Target, a DUF465 domain-containing protein from a Gammaproteobacteria bacterium: MSKAKPDPIHHRIRHLVSRFPDREEIIRKLHVTNVNFEALCDRYHQVSEEIEGLHRQGGAAVEDIDALKHRRAALEEELMGMMSAGTRI

Starting binder, a 118-residue nanobody: QVQLQESGGGLVQAGGSLRLSCAASAALSRIRRYGWYRQAPGKERAAAAAALSDGETFAADSVKGRFTISRDNAKNTVYLQMNSLKPEDTAVYYCAASLRSRRHILYWGQGTQVTVSS

Co-folded model of the target and the binder:
């Protein structure tokens, strides 16, 4: 039997879950419980969407893509640190 | 700014129940996130149960099936129903909320003590 339940967070975390596929449970828990984690998820989503958009343009300015990738990597380090600490806040 | 006032804490025997209340100074329609966080002696504050206005919810593994978060919009009040209480549930319980307009700022109540005796 199919369950048609809304998943309001799915789109917002899809890039992060793709990057850390075995961390979806903790990502969802922290998104609900930790305002700083939510803020970082929003920034990660925005940067990932910008990179995707520039790739669709067929390799627009390489420097712009590289700068976005460096920013995304810094966000990944922060997010990883929070995921390792768990839901203890 | 939102003010949160907890009530309903106290002393209860293991296996018992309590309901915590959190009165909010803002209409609940303006709230993005609400929940209950607890701090046991010698430990860091941790989320027990929480919800977002978009339907996403959380309950800690240690309280699943025993604690239920709910709200009454007419009373601007959030509740935590705690059943089958255990001594390890002993903690100060804090209500917390964030507004839709400033969802990365978390406002806290003053806390209410829950003590579960064996």
């Amino acid at each position: 039997m199919s369950k048609a339940k809304p998943d309001p967070i799915h789109h917002r975390i899809r890039h992060l879950v793709s990057r850390f596929p075995d961390r979806e449970e903790i990502i969802r828990k922290l998104h609900v419980t930790n305002v700083n984690f939510e803020a970082l998820c929003d920034r990660y989503h925005q940067v990932s969407e910008e990179i995707e958009g520039l790739h669709r343009q067929g390799g627009a300015a390489v420097e712009d893509i590289d700068a976005l990738k460096h920013r995304r990597a810094a966000l990944e380090e922060e997010l990883m640190g929070m995921m390792s600490a768990g839901t203890r806040i | 700014q939102v003010q949160l006032q907890e009530s309903g804490g106290g002393l209860v025997q293991a296996g018992g129940s309590l309901r915590l209340s959190c009165a909010a100074s803002a209409a609940l329609s303006r709230i993005r996130r609400y929940g209950w966080y607890r701090q046991a002696p010698g430990k860091e504050r941790a989320a027990a149960a929480a919800a977002l206005s978009d339907g996403e919810t959380f309950a800690a593994d240690s309280v699943k099936g025993r604690f239920t978060i709910s709200r009454d919009n007419a009373k601007n009040t959030v509740y935590l129903q705690m059943n089958s209480l255990k001594p390890e549930d002993t903690a100060v319980y804090y209500c917390a909320a964030s507004l839709r307009s400033r969802r990365h700022i978390l406002y806290w109540g003053q806390g209410t003590q829950v003590t579960v005796s064996s």

The site was largely helical, centred on target residues H31 to V35, with acidic E38 and D42 on one side and P8, I9 and K29 nearby. The binder met it with all three CDRs and some framework. Residues are numbered sequentially along each chain, with no antibody scheme. All structures and binding outcomes here were computed, and none was measured.

Each variant carried mutations to the parent sequence, the best binder up to that point. For A50D, D54F and E56M, the prediction was a large loss in affinity. In the parent's CDR2, A50 had grazed target V32 and T33, D54 had rested on target P8, and E56 had touched target I9 and V32 while hydrogen bonding to H31. The variant had no reliable pose, so its contacts could not be read. Methionine could not have replaced that polar bond well, and D50 may have put a charge in a sheltered spot.

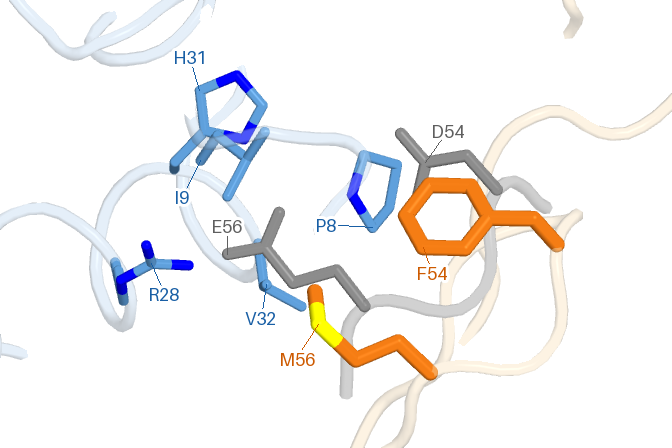
E56M and D54F near target P8, I9, H31 and V32, overlaid on the parent's pose, with old side chains gray, new ones orange and target residues blue. In every panel, a dashed line is a polar contact in that particular model; the description keeps to bonds found in a majority of the models.

Grafting R33S, D54S and R103W onto the parent sequence greatly loosened its modelled grip. Binder R33, in CDR1, had hydrogen bonded to the backbone of target H31 and V32, lain against V35 and formed a salt bridge with E38. Binder R103, in CDR3, had paired with target E38 and D42. No dependable pose emerged, plausibly because two positive charges facing this acidic patch were gone.

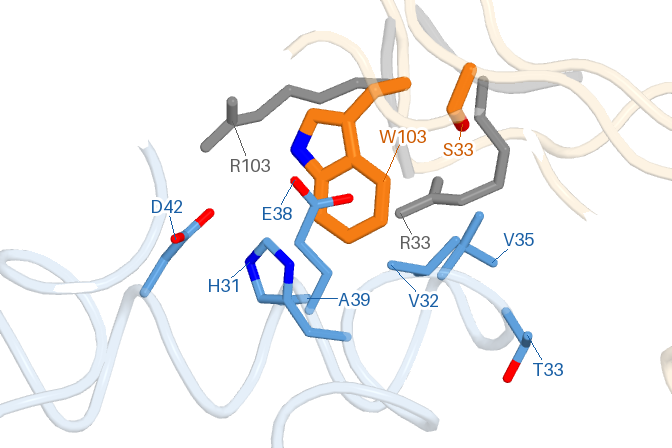
R103W and R33S near target V35, E38 and D42, overlaid on the parent's pose.

Predicted affinity for the R32K, A50Y and T57S variant fell steeply. Lysine kept the charge with which binder R32 had bridged to target E38, and binder T57 had only brushed target V32. The bulky tyrosine at 50 was the more obvious suspect, but without a credible pose this remained a guess.

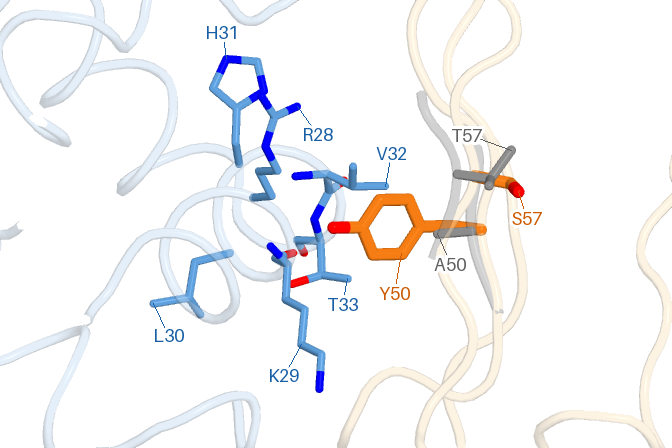
A50Y and T57S near target K29 to T33, overlaid on the parent's pose.

Computed affinity after R32Q, A50I and L52D was much reduced, and the binder found no settled position. Glutamine removed the charge facing target E38, while aspartate replaced a CDR2 leucine that had lain against target V32. A carboxylate is generally a poor partner for valine, which may have contributed.

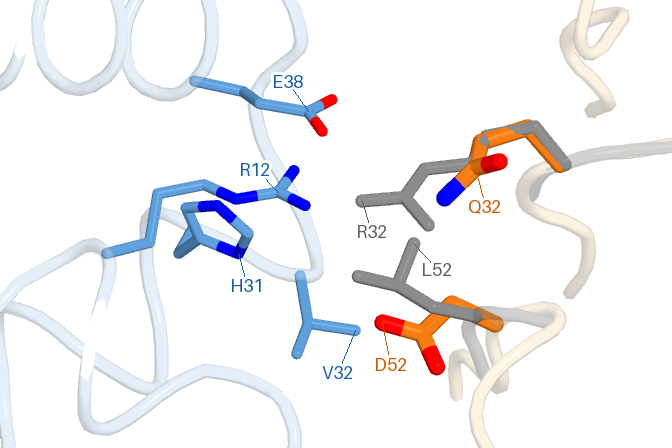
R32Q and L52D near target R12, V32 and E38, overlaid on the parent's pose.

The forecast for R33P, F58Y and L106W was a large loss in affinity. Binder F58 had covered target K29, V32 and T33, and binder L106, in CDR3, had met target V35. Both grew, while proline could supply neither the side-chain hydrogen bonds nor the charge of binder R33. No trustworthy pose was available to separate these effects.

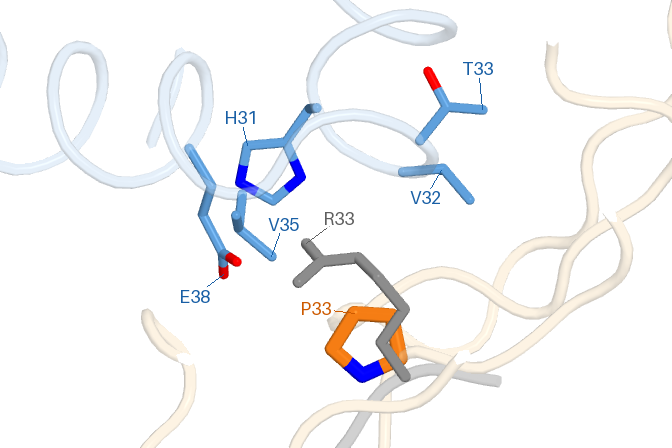
R33P near target H31, V32, V35 and E38, overlaid on the parent's pose.

Adding I31F, R32H and H104Y improved the predicted grip, and this variant became the parent sequence. Binder R32 had bridged to target E38 but also sat near the like charge of target R12. Histidine avoided that pairing while hydrogen bonding to E38 and packing against it. In CDR3, binder Y104 kept the histidine's contacts with target E38 and A39, and added packing and a hydrogen bond with D42. Binder position 31 made no lasting contact before or after, and framework D61 was no longer close to target E25. Less repulsion and better coverage of the acidic patch could explain the gain, though no mutation was tested alone.

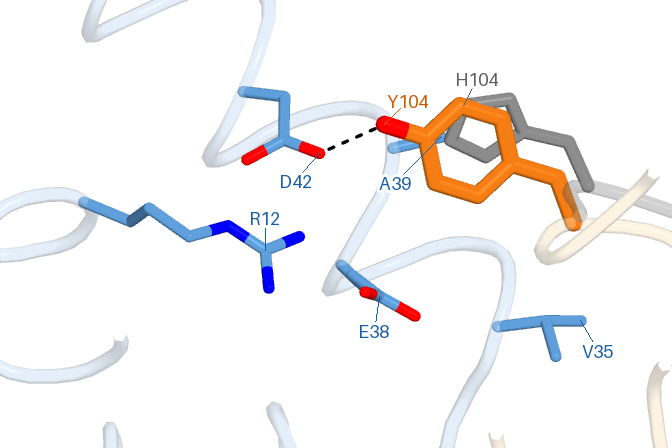
H104Y near target V35, E38, A39 and D42.

Predicted affinity dropped sharply with R33K, T57V and F58A. Lysine kept the charge at binder position 33 but offered fewer hydrogen bond donors, and alanine removed the ring over target K29, V32 and T33. Binder T57 had made no stable contact. The variant could not be placed with confidence.

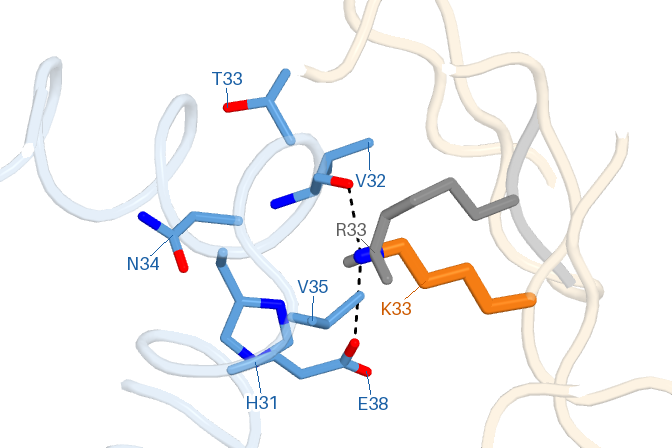
R33K near target H31, V32, V35 and E38.

Expected affinity after R33K, F58A and S101E was greatly reduced, again without a reliable pose. Binder S101, in CDR3, had not been a regular contact. A new negative charge in the loop facing target E38 and D42 might have been unwelcome, but the two accompanying mutations clouded that reading.

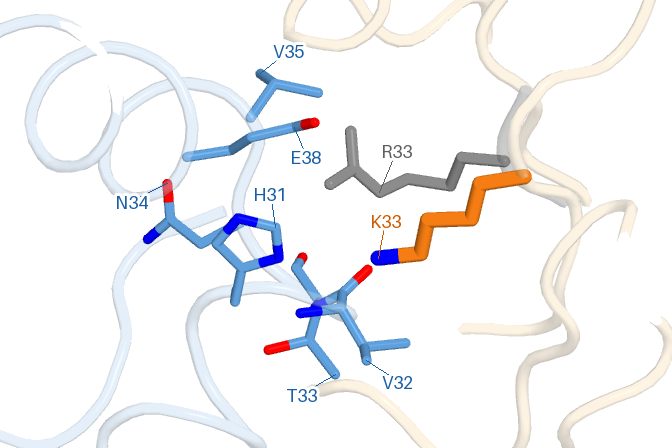
R33K near target H31, V32, V35 and E38, overlaid on the parent's pose.

For R33K, F58A and R100K, the computed result was a large loss. Binder R100, also in CDR3, had no consistent partner on the target, and lysine preserved its charge. No convincing pose formed, and the old contacts gave no reason to blame position 100.

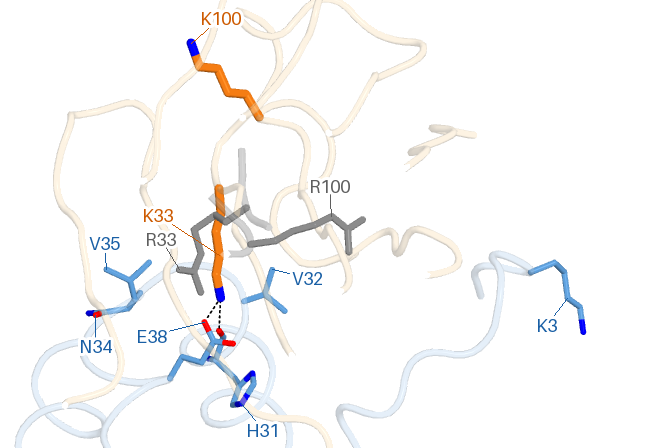
R33K and R100K near target K3, H31, V32 and E38.

Introducing R33G, A51S and D54R greatly weakened the modelled grip and left the pose uncertain. In this parent, binder A51 only skimmed target V32 and binder D54 had no persistent contact. Glycine stripped away the side chain linking binder position 33 to the target's backbone and E38, which seemed the likeliest cost.

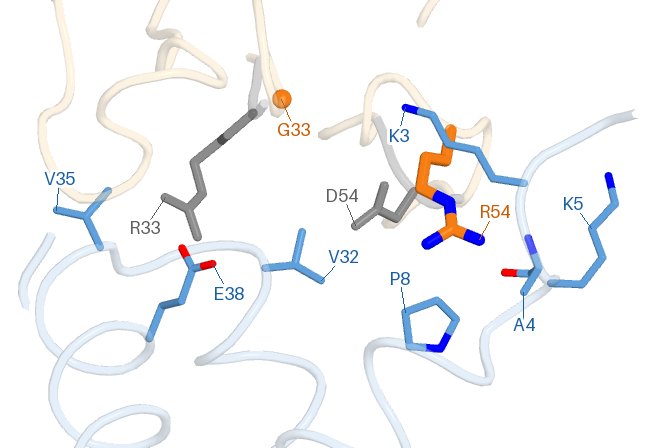
R33G and D54R near target P8, V32 and E38, overlaid on the parent's pose.

Predicted affinity for the R33K, F58A and I105T variant went up, and it became the parent sequence. Binder K33 kept all the arginine's contacts and added packing against target V32. Binder A58 still touched target K29 and V32 but gave up T33, while binder A50 now sat against both V32 and T33, perhaps because the smaller side chain at 58 let CDR2 settle closer. Binder D61 moved back near target E25. Position 105, in the binder's CDR3, made no regular contact as either residue. Since R33K and F58A had also appeared in three much poorer variants, the third mutation evidently mattered, for reasons the contacts did not explain.

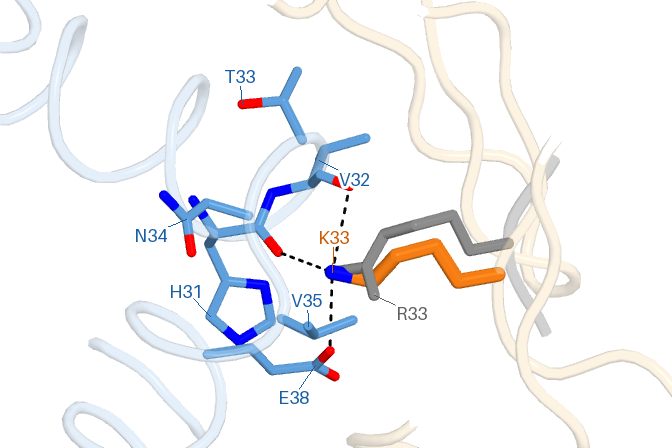
R33K near target H31, V32, V35 and E38.

Modelled affinity after A50L, Y104L and L106I was far lower, with no dependable pose. Leucine at binder position 104 could not hydrogen bond to target D42, and at 50 it may have crowded target V32 and T33. Isoleucine at 106 reshaped the side chain that had met target V35.

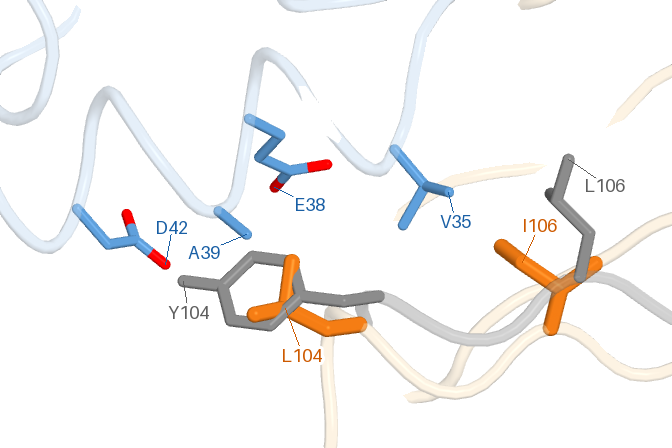
Y104L and L106I near target V35, E38, A39 and D42.

The prediction for A50G, D54N and L106E was a heavy loss. Glycine removed the methyl group resting on target V32 and T33, and asparagine neutralized the residue beside target P8. Glutamate put a charge where leucine had met target V35, a probable mismatch, though no clear pose emerged to confirm it.

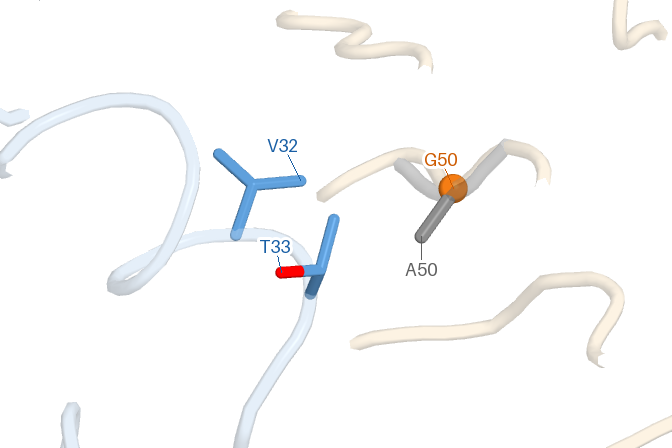
A50G near target V32 and T33, overlaid on the parent's pose.

Grafting on A50Q, D54I and A58D loosened the predicted grip severely and gave no credible pose. Two small nonpolar residues touching target V32 became larger and polar, and the aspartate beside target P8 became hydrophobic. Burying polar groups against the valine may have been costly.

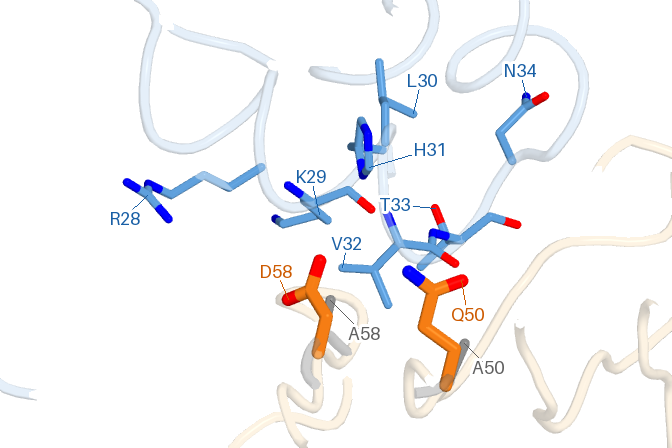
A50Q and A58D near target K29, V32 and T33, overlaid on the parent's pose.

Predicted affinity went down with K33R, A58Y and Y104H, so the parent sequence stayed. Binder R33 lost lysine's packing on target V32, and binder H104 kept a hydrogen bond to target D42 but no longer packed against it. Binder Y58 reached target T33, while binder A50 lost its packing on V32 and T33. Binder D54 left target P8 to hydrogen bond with H10, and binder E56 bonded to target H31. The new bonds apparently did not repay the lost packing, which fitted the idea that a ring at 58 held A50 away.

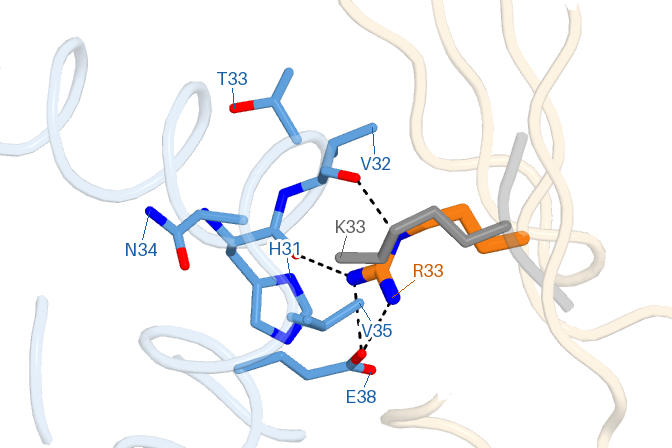
K33R near target H31, V32, V35 and E38.

Computed affinity after D54L, E56V and A58Y was greatly reduced. The binder shifted to another surface, with its L54 on target Q46 and V47, its V56 on target A67, L68 and R71, and its Y58 against target E63, D64 and A67. In the parent, binder E56 had touched target I9 and V32 and, although near D7, formed a salt bridge with R28. Making CDR2 more hydrophobic may have removed what held it at the original site.

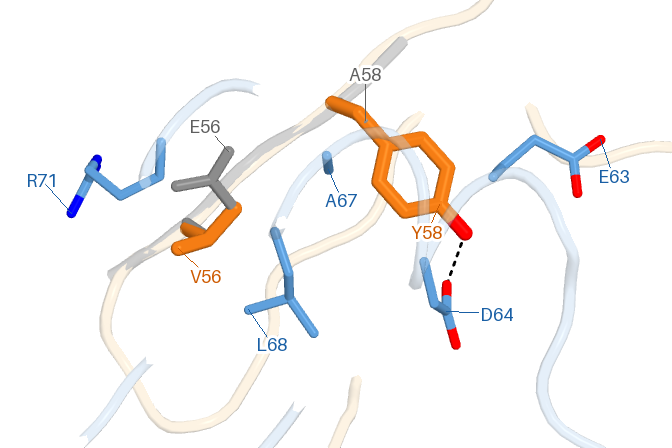
E56V and A58Y near target E63, D64, A67, L68 and R71, with the parent overlaid on the new pose.

The best design carried I31F, R32H, R33K, F58A, H104Y and I105T. Its predicted binding was far better than that of the starting nanobody, with moderate confidence in the interface.

Final sequence: QVQLQESGGGLVQAGGSLRLSCAASAALSRFHKYGWYRQAPGKERAAAAAALSDGETAAADSVKGRFTISRDNAKNTVYLQMNSLKPEDTAVYYCAASLRSRRYTLYWGQGTQVTVSS

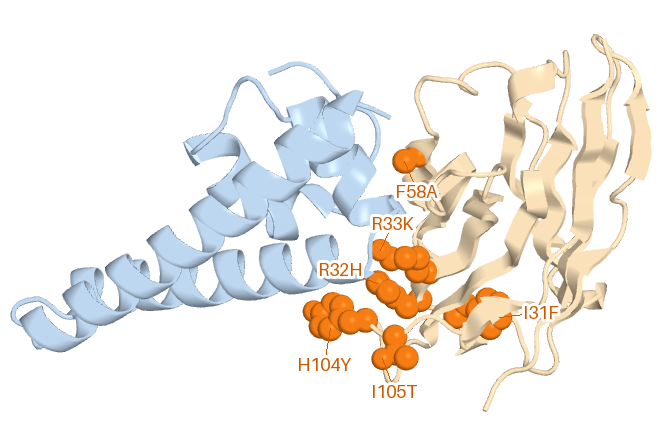
The final complex, with the target pale blue, the binder pale orange and the side chains that differ from the start as orange spheres.

Because mutations always came in threes, the preferences at single positions are inferences. The predictions favored a long, positive side chain at binder position 33, reaching the backbone of target H31 and V32 and the charge of E38. Around target E38 and D42, they favored histidine at 32, arginine at 103 and a hydrogen-bonding aromatic at 104. The patch formed by target V32, T33 and V35 suited compact nonpolar partners: alanine at 50 and 58, and leucine at 52 and 106. At the edge, binder E56, D61 and K64 paired with target R28, K29 and E25, respectively. The predictions argued against removing the charge at 33, placing acids against the target's valines, making 54 and 56 hydrophobic, or replacing A50, where larger and smaller residues alike appeared only in much poorer variants.